Biochemist: The target is a bacterial HTH LysR-type domain-containing protein: MLTKRGVAVIGEREARLLDAVDRVRSIKDAAAEAGISYRTAWSAIQQMEQALGRPMVVSRAGGPGGGATTLTDECRRLLASYQDLRRRLEEILAGAWDTSEATAQAGD

The starting antibody Fv, numbered sequentially along each chain, is: VH: DVQLQESGPSLVKPSQTLSLTCSVTGDSITISFWSWIRKFPGNRLEYMGYVDDDGDTTYNPSLKSRISITRDTSKNQYYLDLNSVTTEDTATYYCANKPEEYWGQGTLVTVSA VL: DIVLTQSPATLSVTPGNSVSLSCRASQSIGNNLHWYQQKSHESPRLLIKFASTLMSGIPSRFSGSGSGTDFTLSINSVETEDFGMYFCQQGLTDLVTFGGGTKLEIK

A model of the two together, with the target as the first chain:
């Protein structure tokens, strides 16, 4: 979970939602992937925007086929930072486990 | 700035269909979801439903057999139809967005013989 | 359905005094609770979103607190323009519900 001065901004649920929005360009479709209502997904994004004091998404009106929603550049950087931090923590934990098992076997 | 304005008749007879228009300026109705809410005499608020950016609708289950929300994206308008009205449907009707941050002025609809 | 129960139904106060308005949800809604003010002949005005986040342009004498099922709107040093109806609203799911309201009136 990423925080700003002790205030939570992005956790695992938020990161998954934002990643889905980036892939499908739709809050509604991202919500469906996450198994939550459109309204719940929209509210989660609003909470993140309030916590950061900056926009996280940009929605553009379209023609008869509808519009699209994309992440702002700041949102993409924040999401990438969260994903990188999580990946590094998982590698450390997996490496510690694997190294412990591999060292015991290899040391033999 | 998003602005919403309700329009339609102020008097409807029982058993008829109540039909209202919400005219939207300052944003496109193809973004986010757009709601109808009503306030009864005695200050009770009821969320009626919304139309979303794909044109799909979600309705309050208590109204589902009587309500229809539609839109015309070329006019940037969305609509409420409430069928088979009774005097219990007398209320001030509001359109709202984001999802309930921006409200229209409200329009009083009286259902009376 | 998530029922929101507001109390008291009417709250009489002398300007300058402080008040607290209660909203109780029938099940946990986290912080998904919003407060509106509605004066006579006006549309509802969003004061506080997500239990405690004050909207831009709303005086700092308004504050919100609570989570889960119990929520409070506080007004420090009530002013004459504060009299009117106050509603809580939840939007955790697509079935949005409102509380029955609290009327804030001059004592």
């Amino acid at each position: 979970m990423l925080t700003k001065r002790g205030v939570a901004v992005i956790g695992e649920r938020e990161a998954r939602l934002l990643d889905a929005v980036d892939r499908v360009r739709s809050i509604k479709d991202a919500a469906a992937e996450a198994g939550i209502s459109y309204r719940t997904a929209w509210s989660a994004i609003q909470q993140m925007e309030q916590a950061l004091g900056r926009p996280m998404v940009v929605s553009r009106a379209g023609g008869p086929g509808g519009g699209a929603t994309t992440l702002t550049d700041e949102c993409r950087r924040l999401l990438a930072s969260y994903q990188d931090l999580r990946r590094r923590l998982e590698e450390i934990l997996a490496g510690a486990w694997d190294t412990s098992e591999a060292t015991a076997q290899a040391g033999d | 700035d998003v602005q919403l304005q309700e329009s339609g008749p102020s008097l409807v007879k029982p058993s008829q269909t109540l039909s209202l228009t919400c005219s939207v300026t300052g944003d496109s109705i193809t973004i986010s979801f757009w709601s109808w809410i009503r306030k009864f005499p005695g200050n009770r608020l009821e969320y009626m439903g919304y139309v979303d950016d794909d044109g799909d609708t979600t309705y309050n289950p208590s109204l589902k057999s009587r309500i229809s929300i539609t839109r015309d994206t070329s006019k940037n308008q969305y609509y409420l139809d409430l069928n088979s009205v009774t005097t219990e449907d007398t209320a001030t009707y509001y359109c709202a967005n984001k999802p309930e941050e921006y409200w229209g002025q409200g329009t009083l609809v009286t259902v009376s013989a | 359905d998530i029922v929101l129960t507001q109390s008291p139904a009417t709250l009489s106060v002398t300007p300058g005094n402080s008040v607290s308005l209660s909203c109780r949800a029938s099940q946990s809604i986290g912080n998904n609770l919003h407060w509106y003010q509605q004066k006579s002949h006006e549309s509802p005005r969003l004061l506080i979103k997500f239990a405690s986040t004050l909207m831009s342009g709303i005086p700092s004498r308004f504050s919100g607190s609570g989570s889960g099922t119990d929520f409070t709107l506080s007004i420090n040093s009530v002013e004459t323009e504060d009299f009117g109806m106050y509603f809580c609203q939840q939007g955790l799911t697509d079935l949005v519900t409102f509380g029955g309201g609290t009327k804030l009136e001059i004592k």

Structural biologist: Every structure and binding outcome here is computed, and none is measured.

Biochemist: What do heavy-chain Asp56Tyr and Glu100Arg do in the first step?

Structural biologist: They are predicted to diminish binding greatly. Asp56 and Glu100 form salt bridges with target Lys28 and Arg39, respectively. The swaps remove both acids, and the new arginine may repel Arg39, though the variant cannot be placed reliably.

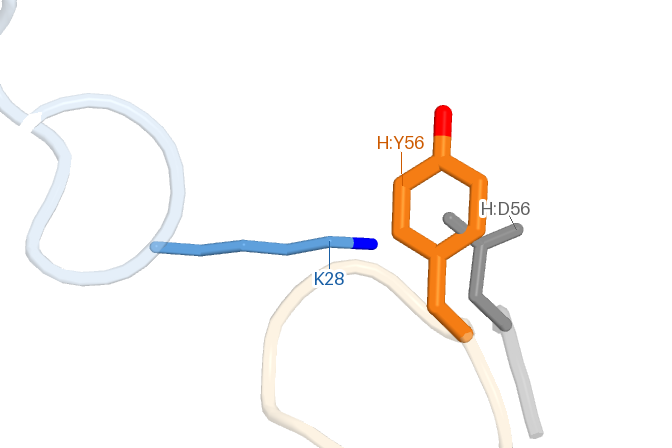
Heavy-chain Asp56Tyr is overlaid on the earlier pose near target Lys28, with the old side chain gray, the new one orange and the target blue. In every panel, a dashed line is a polar contact in that particular model; the text goes by what most predictions agree on, which may be fewer bonds.

Biochemist: What about light-chain Phe50Leu and Gly91Leu?

Structural biologist: Predicted binding is weaker than for the starting design. Phe50 lies against target Ser43, Gln46 and Gln47, whereas leucine only grazes Gln47. Gly91's backbone hydrogen bond to target Arg39 also goes, perhaps because the added side chain prevents a close approach.

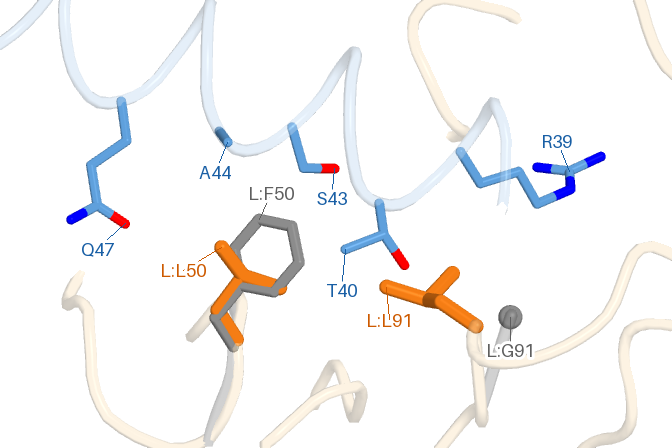
Light-chain Phe50Leu and Gly91Leu appear with target Arg39, Thr40, Ser43 and Gln47.

Biochemist: And heavy-chain Pro99Tyr with light-chain Phe50Ser?

Structural biologist: The predicted effect is negative. Tyr99 keeps proline's contact with target Arg39 but trades Trp42 for a hydrogen bond to Ser43. Ser50 hydrogen-bonds to target Gln47, and the antibody shifts. The new bonds apparently do not repay the lost packing.

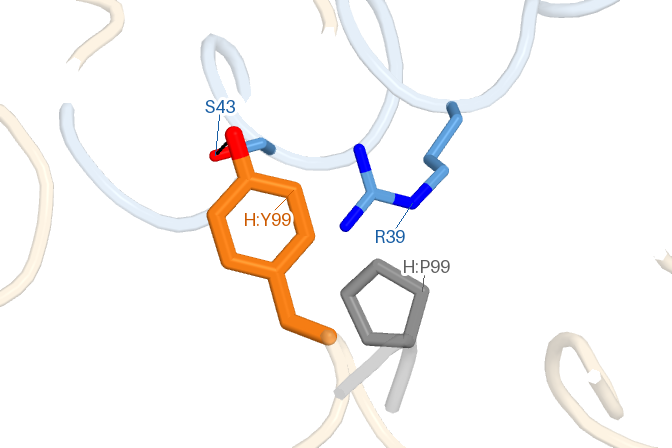
Heavy-chain Pro99Tyr is shown beside target Arg39 and Ser43.

Biochemist: How do heavy-chain Phe33Leu and Glu100Gly fare?

Structural biologist: This variant is expected to be a much weaker binder. It gives up the ring resting against target Tyr38, Arg39 and Trp42, along with the acid paired with Arg39. No dependable pose emerges, and either loss could be responsible.

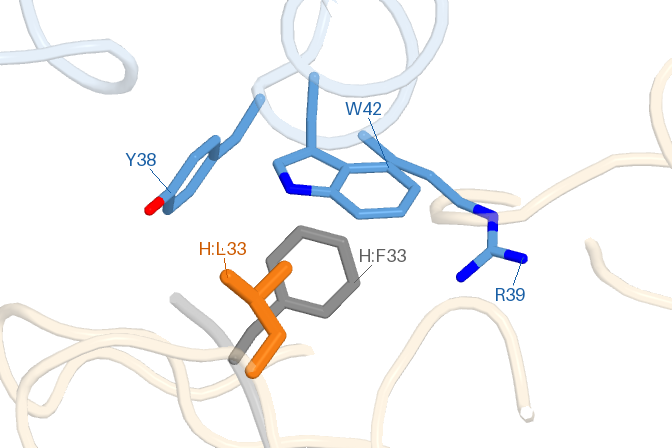
Heavy-chain Phe33Leu is overlaid on the earlier pose among target Tyr38, Arg39 and Trp42.

Biochemist: What happens with heavy-chain Glu100Asp and light-chain Asp94Gln?

Structural biologist: They are predicted to be harmless but no improvement, so the starting design stays. Although the pose shifts, the shorter Asp100 keeps the salt bridge to target Arg39, suggesting that charge matters more than length. Light-chain position 94 only skims the target with either residue.

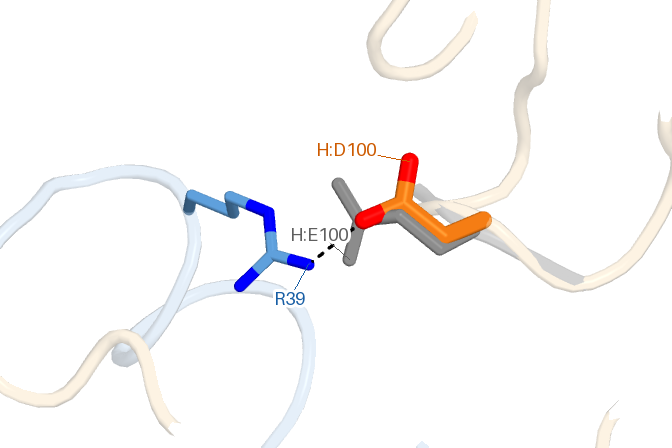
Heavy-chain Glu100Asp is drawn with target Arg39.

Biochemist: Next is heavy-chain Ser32Asn with light-chain Asn31Ser and Thr53Ser.

Structural biologist: This step is predicted to boost binding and becomes the best design so far. In CDR-H1, Asn32 hydrogen-bonds to target Trp42, which the shorter serine hardly reaches. Light-chain Ser31 gives up a hydrogen bond to target Gln47, while Ser53 settles against target Gln50. The Trp42 bond may contribute, but no swap is isolated.

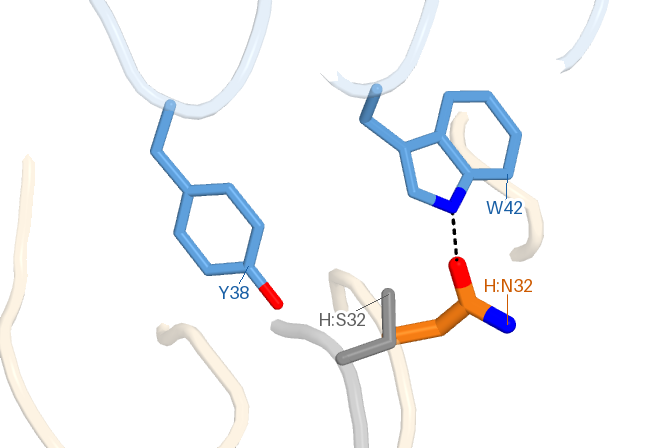
Heavy-chain Ser32Asn appears beside target Tyr38 and Trp42.

Biochemist: On that background, what do heavy-chain Asp53Val and Lys98Ile do with light-chain Val96Glu?

Structural biologist: Predicted binding is far weaker. Val53 rests on target Trp42 in place of aspartate's hydrogen bond to Tyr38, and position 98 moves from target Trp42 to Arg39. Glu96 gains a salt bridge to Arg39, but the pose shifts and heavy-chain Asp52 loses its bridge to target Lys28. One new charge pair seems unable to offset the rearrangement.

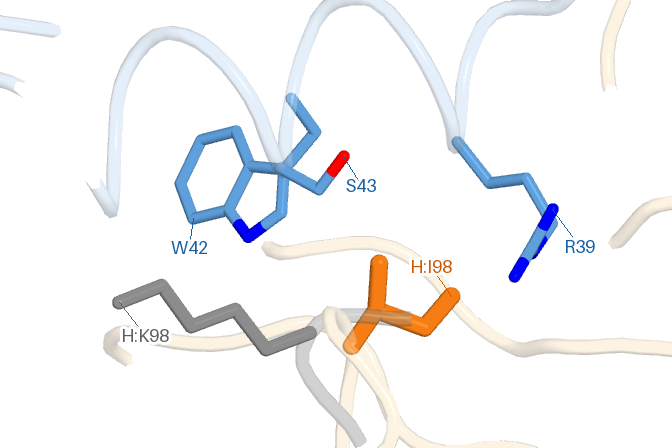
Heavy-chain Lys98Ile is shown with target Arg39, Trp42 and Ser43.

Biochemist: What about heavy-chain Asn32Ala and Phe33Gly, plus light-chain Gly91Asn?

Structural biologist: Together they are predicted to be very harmful. The heavy-chain swaps strip away the hydrogen bond and ring that engage target Trp42, and the light-chain swap alters a residue whose backbone bonds to target Arg39. Where this variant would sit is uncertain.

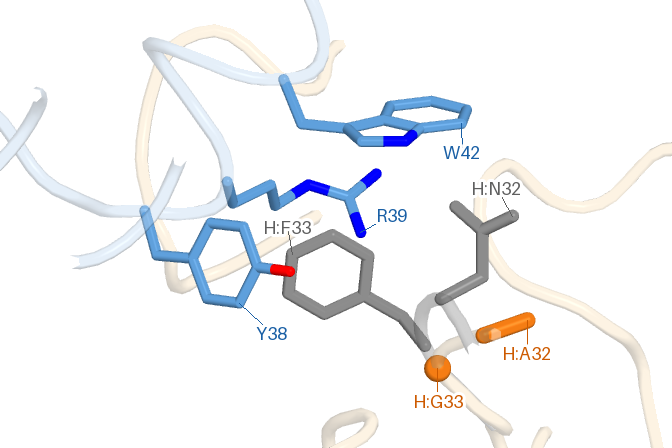
Heavy-chain Phe33Gly and Asn32Ala are overlaid on the earlier pose by target Tyr38, Arg39 and Trp42.

Biochemist: And heavy-chain Asp52Val with light-chain Thr93Gln?

Structural biologist: The pair is predicted to diminish binding. Asp52 pairs with target Lys28 and lies against Tyr38, but the variant docks differently, leaving Val52 just brushing target Arg39. Gln93 loses threonine's faint contacts with target Arg39 and Thr40. Either swap might drive the move.

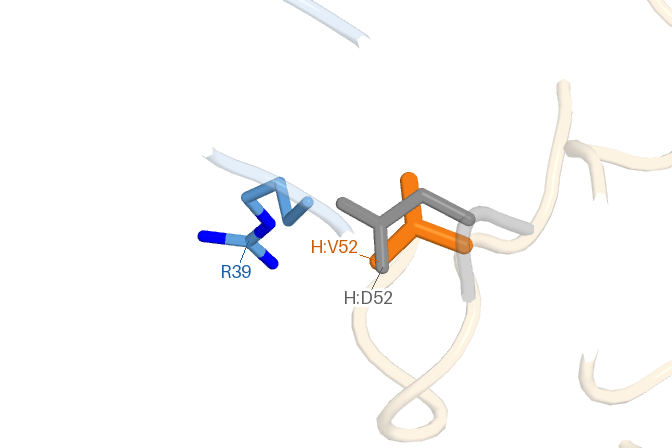
Heavy-chain Asp52Val is drawn with target Arg39.

Biochemist: How do heavy-chain Ser28Met and Asn32Leu compare with the best design so far?

Structural biologist: The predicted effect is strongly negative. Ser28 only grazes target Ala61, whereas Asn32 makes a hydrogen bond to target Trp42 that leucine's side chain cannot. That makes position 32 the likelier cause, though there is no trustworthy pose to check.

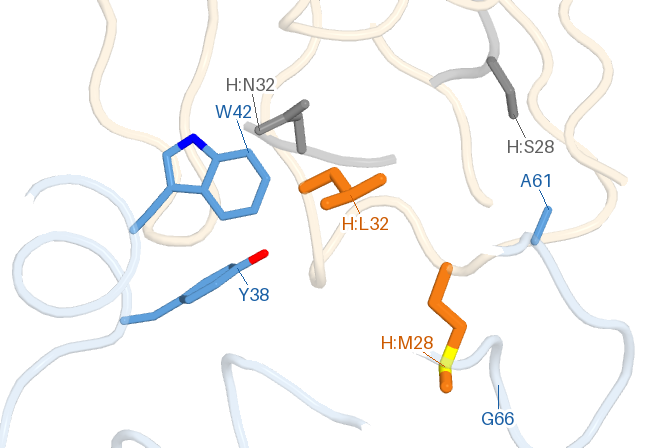
Heavy-chain Asn32Leu and Ser28Met appear with target Tyr38, Trp42, Ala61 and Gly66.

Biochemist: What comes of light-chain Thr93Val and Val96Ala?

Structural biologist: They are expected to make a far weaker binder. Position 93 remains marginal, but Ala96 scarcely reaches target Arg39, which valine presses against. Light-chain Gly91 also loses its backbone bond to that arginine, so valine's bulk may help hold it in place.

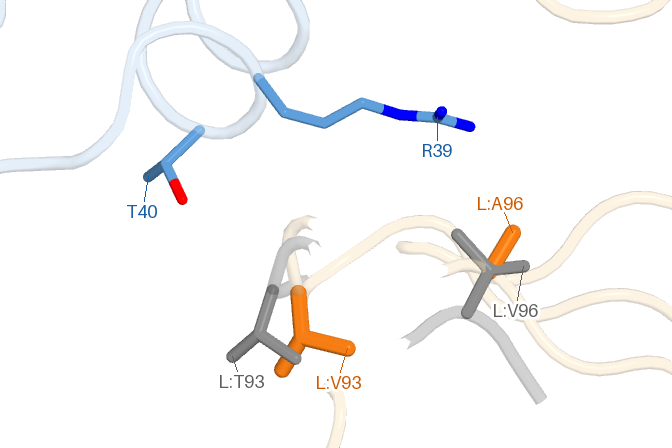
Light-chain Thr93Val and Val96Ala are shown near target Arg39 and Thr40.

Biochemist: And light-chain Phe50Leu with Leu92Phe?

Structural biologist: Predicted binding is weaker. This time Leu50 keeps the contacts with target Gln46 and Gln47 and adds a backbone hydrogen bond to Gln50. However, Phe92 loses leucine's backbone bond to target Thr40, which may outweigh that gain.

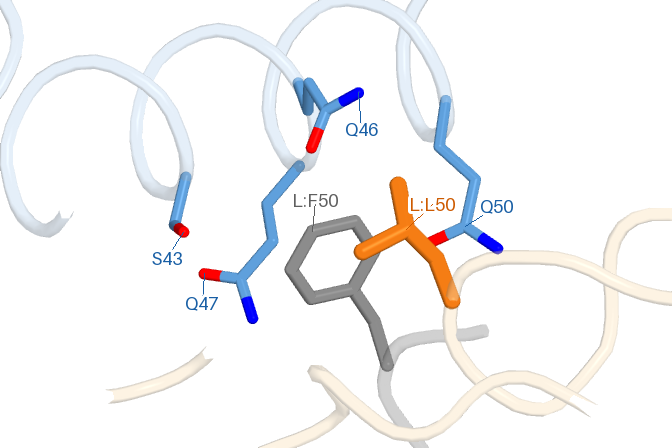
Light-chain Phe50Leu appears alongside target Ser43, Gln46, Gln47 and Gln50.

Biochemist: What do two tyrosines do, heavy-chain Asn32Tyr and light-chain Phe50Tyr?

Structural biologist: They are predicted to diminish binding sharply. A large ring replaces the amide bonded to target Trp42, and a hydroxyl joins the ring lying on target Gln46 and Gln47. Crowding is plausible, but the pose is too uncertain to show it.

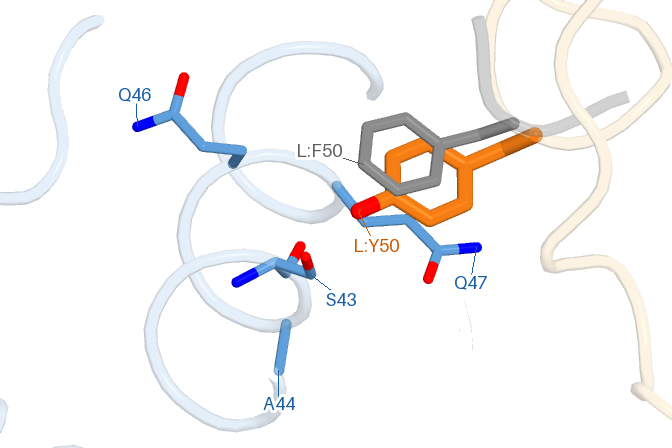
Light-chain Phe50Tyr is overlaid on the earlier pose by target Ser43, Ala44, Gln46 and Gln47.

Biochemist: How about heavy-chain Pro99Phe with light-chain Phe50Asp?

Structural biologist: That step is predicted to be harmful. Phe99 keeps proline's contacts with target Arg39 and Trp42 and adds Ser43 and Gln46. Yet Asp50 almost leaves the target helix, and light-chain Ser53 parts from target Gln50. The light-chain losses could mask a benefit in CDR-H3.

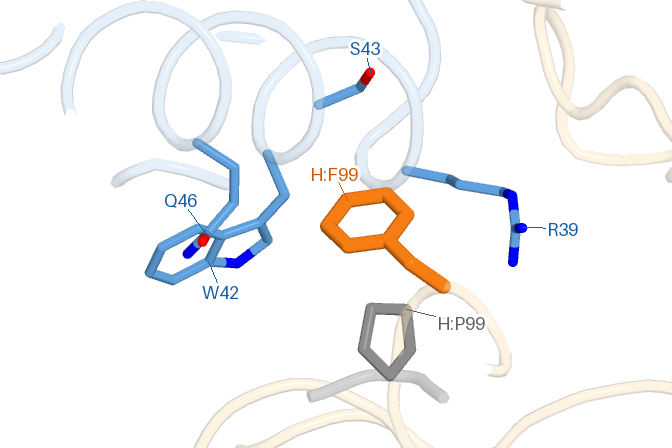
Heavy-chain Pro99Phe is drawn among target Arg39, Trp42, Ser43 and Gln46.

Biochemist: What happens when heavy-chain Asp52Val comes with heavy-chain Lys98Asp?

Structural biologist: Predicted binding is stronger, making this the best design so far. Val52 gives up the salt bridge but lies against target Lys28 and Tyr38, while Asp98 largely withdraws from target Trp42. Heavy-chain Asp54 gains packing against Lys28, and heavy-chain Thr30 bonds to the backbone of target Gly62. Since Asp52Val also appears in a losing pair, its effect seems to depend on the accompanying swap.

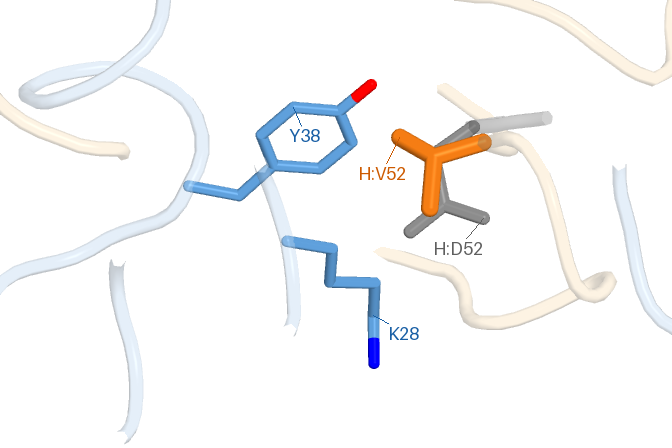
Heavy-chain Asp52Val is shown with target Lys28 and Tyr38.

Biochemist: From there, what do heavy-chain Ile31Asp and light-chain Val96Phe do?

Structural biologist: Their predicted effect is severely negative. Ile31 covers target Ser59, Arg60 and Ala61, and Val96 supports target Arg39. Adding charge at one site and bulk at the other may spoil both fits, though no convincing pose remains.

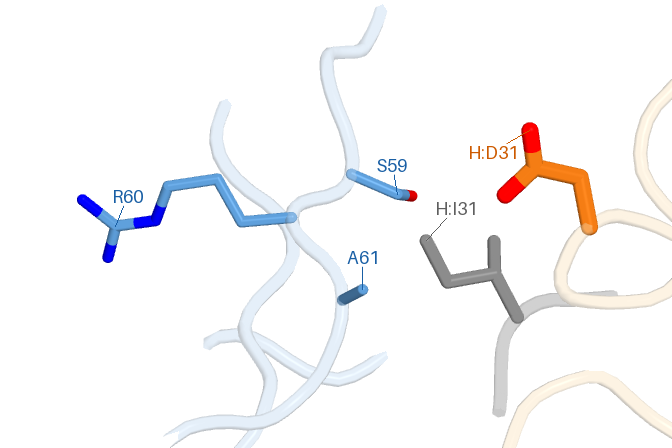
Heavy-chain Ile31Asp appears beside target Ser59, Arg60 and Ala61.

Biochemist: And heavy-chain Trp34Arg with Pro99Gln?

Structural biologist: These are predicted to be helpful, and both are kept. Gln99 exchanges proline's packing on target Trp42 for a hydrogen bond to Gln46, a natural partner for an amide. Heavy-chain Asn32 gains a bond to target Ser59, and heavy-chain Tyr50 meets target Tyr38 and Arg39, while heavy-chain Asp53 leaves Tyr38. Neither residue at position 34 steadily contacts the target, so its role is unexplained.

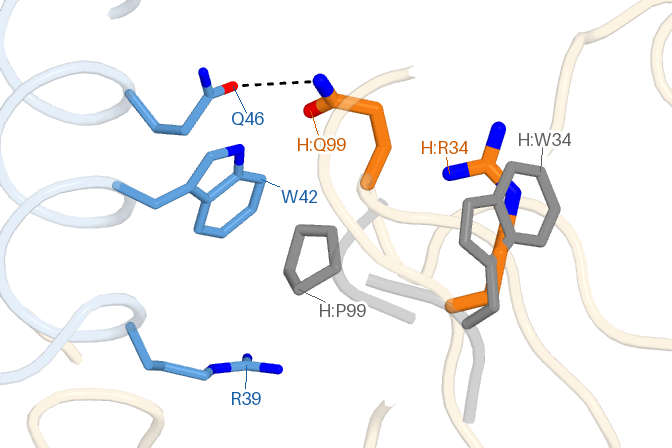
Heavy-chain Pro99Gln and Trp34Arg are drawn with target Arg39, Trp42 and Gln46.

Biochemist: Which design is best overall?

Structural biologist: The one carrying heavy-chain Ser32Asn, Trp34Arg, Asp52Val, Lys98Asp and Pro99Gln, with light-chain Asn31Ser and Thr53Ser. It is expected to be a much stronger binder than the start, with moderate confidence in its modelled interface. Its sequence is: VH: DVQLQESGPSLVKPSQTLSLTCSVTGDSITINFRSWIRKFPGNRLEYMGYVVDDGDTTYNPSLKSRISITRDTSKNQYYLDLNSVTTEDTATYYCANDQEEYWGQGTLVTVSA VL: DIVLTQSPATLSVTPGNSVSLSCRASQSIGSNLHWYQQKSHESPRLLIKFASSLMSGIPSRFSGSGSGTDFTLSINSVETEDFGMYFCQQGLTDLVTFGGGTKLEIK

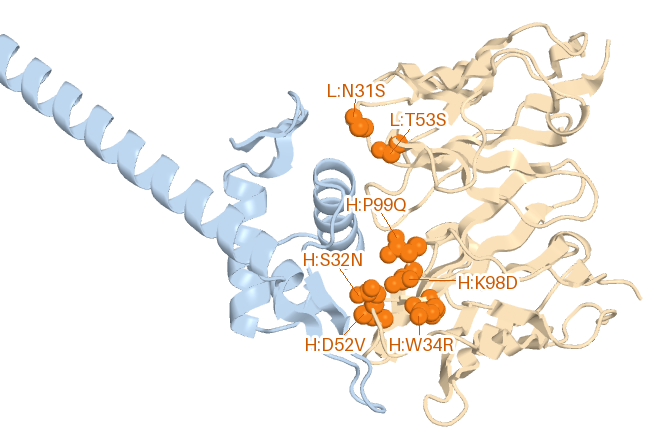
The final complex shows the target in pale blue and the binder in pale orange, with side chains that differ from the start as orange spheres.

Biochemist: So what does this target want from a binder?

Structural biologist: The predictions favor surrounding target Tyr38, Arg39 and Trp42 with an aromatic ring at heavy-chain 33, a small amide at heavy-chain 32, an acid at heavy-chain 100 and valine at light-chain 96. They also favor keeping light-chain Gly91 and Leu92, the latter bonded through its backbone to target Thr40.

Around that core, the preferred design has acids at heavy-chain 54 and 56 for target Lys28, hydrophobic isoleucine at heavy-chain 31 for target Arg60 and Ala61, and glutamine at heavy-chain 99 for target Gln46. The ring of light-chain Phe50 covers the target helix's glutamines, and every variant replacing it fares worse.

The predictions argue against removing the acid facing target Arg39, shrinking heavy-chain Phe33, putting nonpolar or bulky residues at heavy-chain 32, or resizing light-chain Val96. Because every step combines swaps, these preferences remain inferences.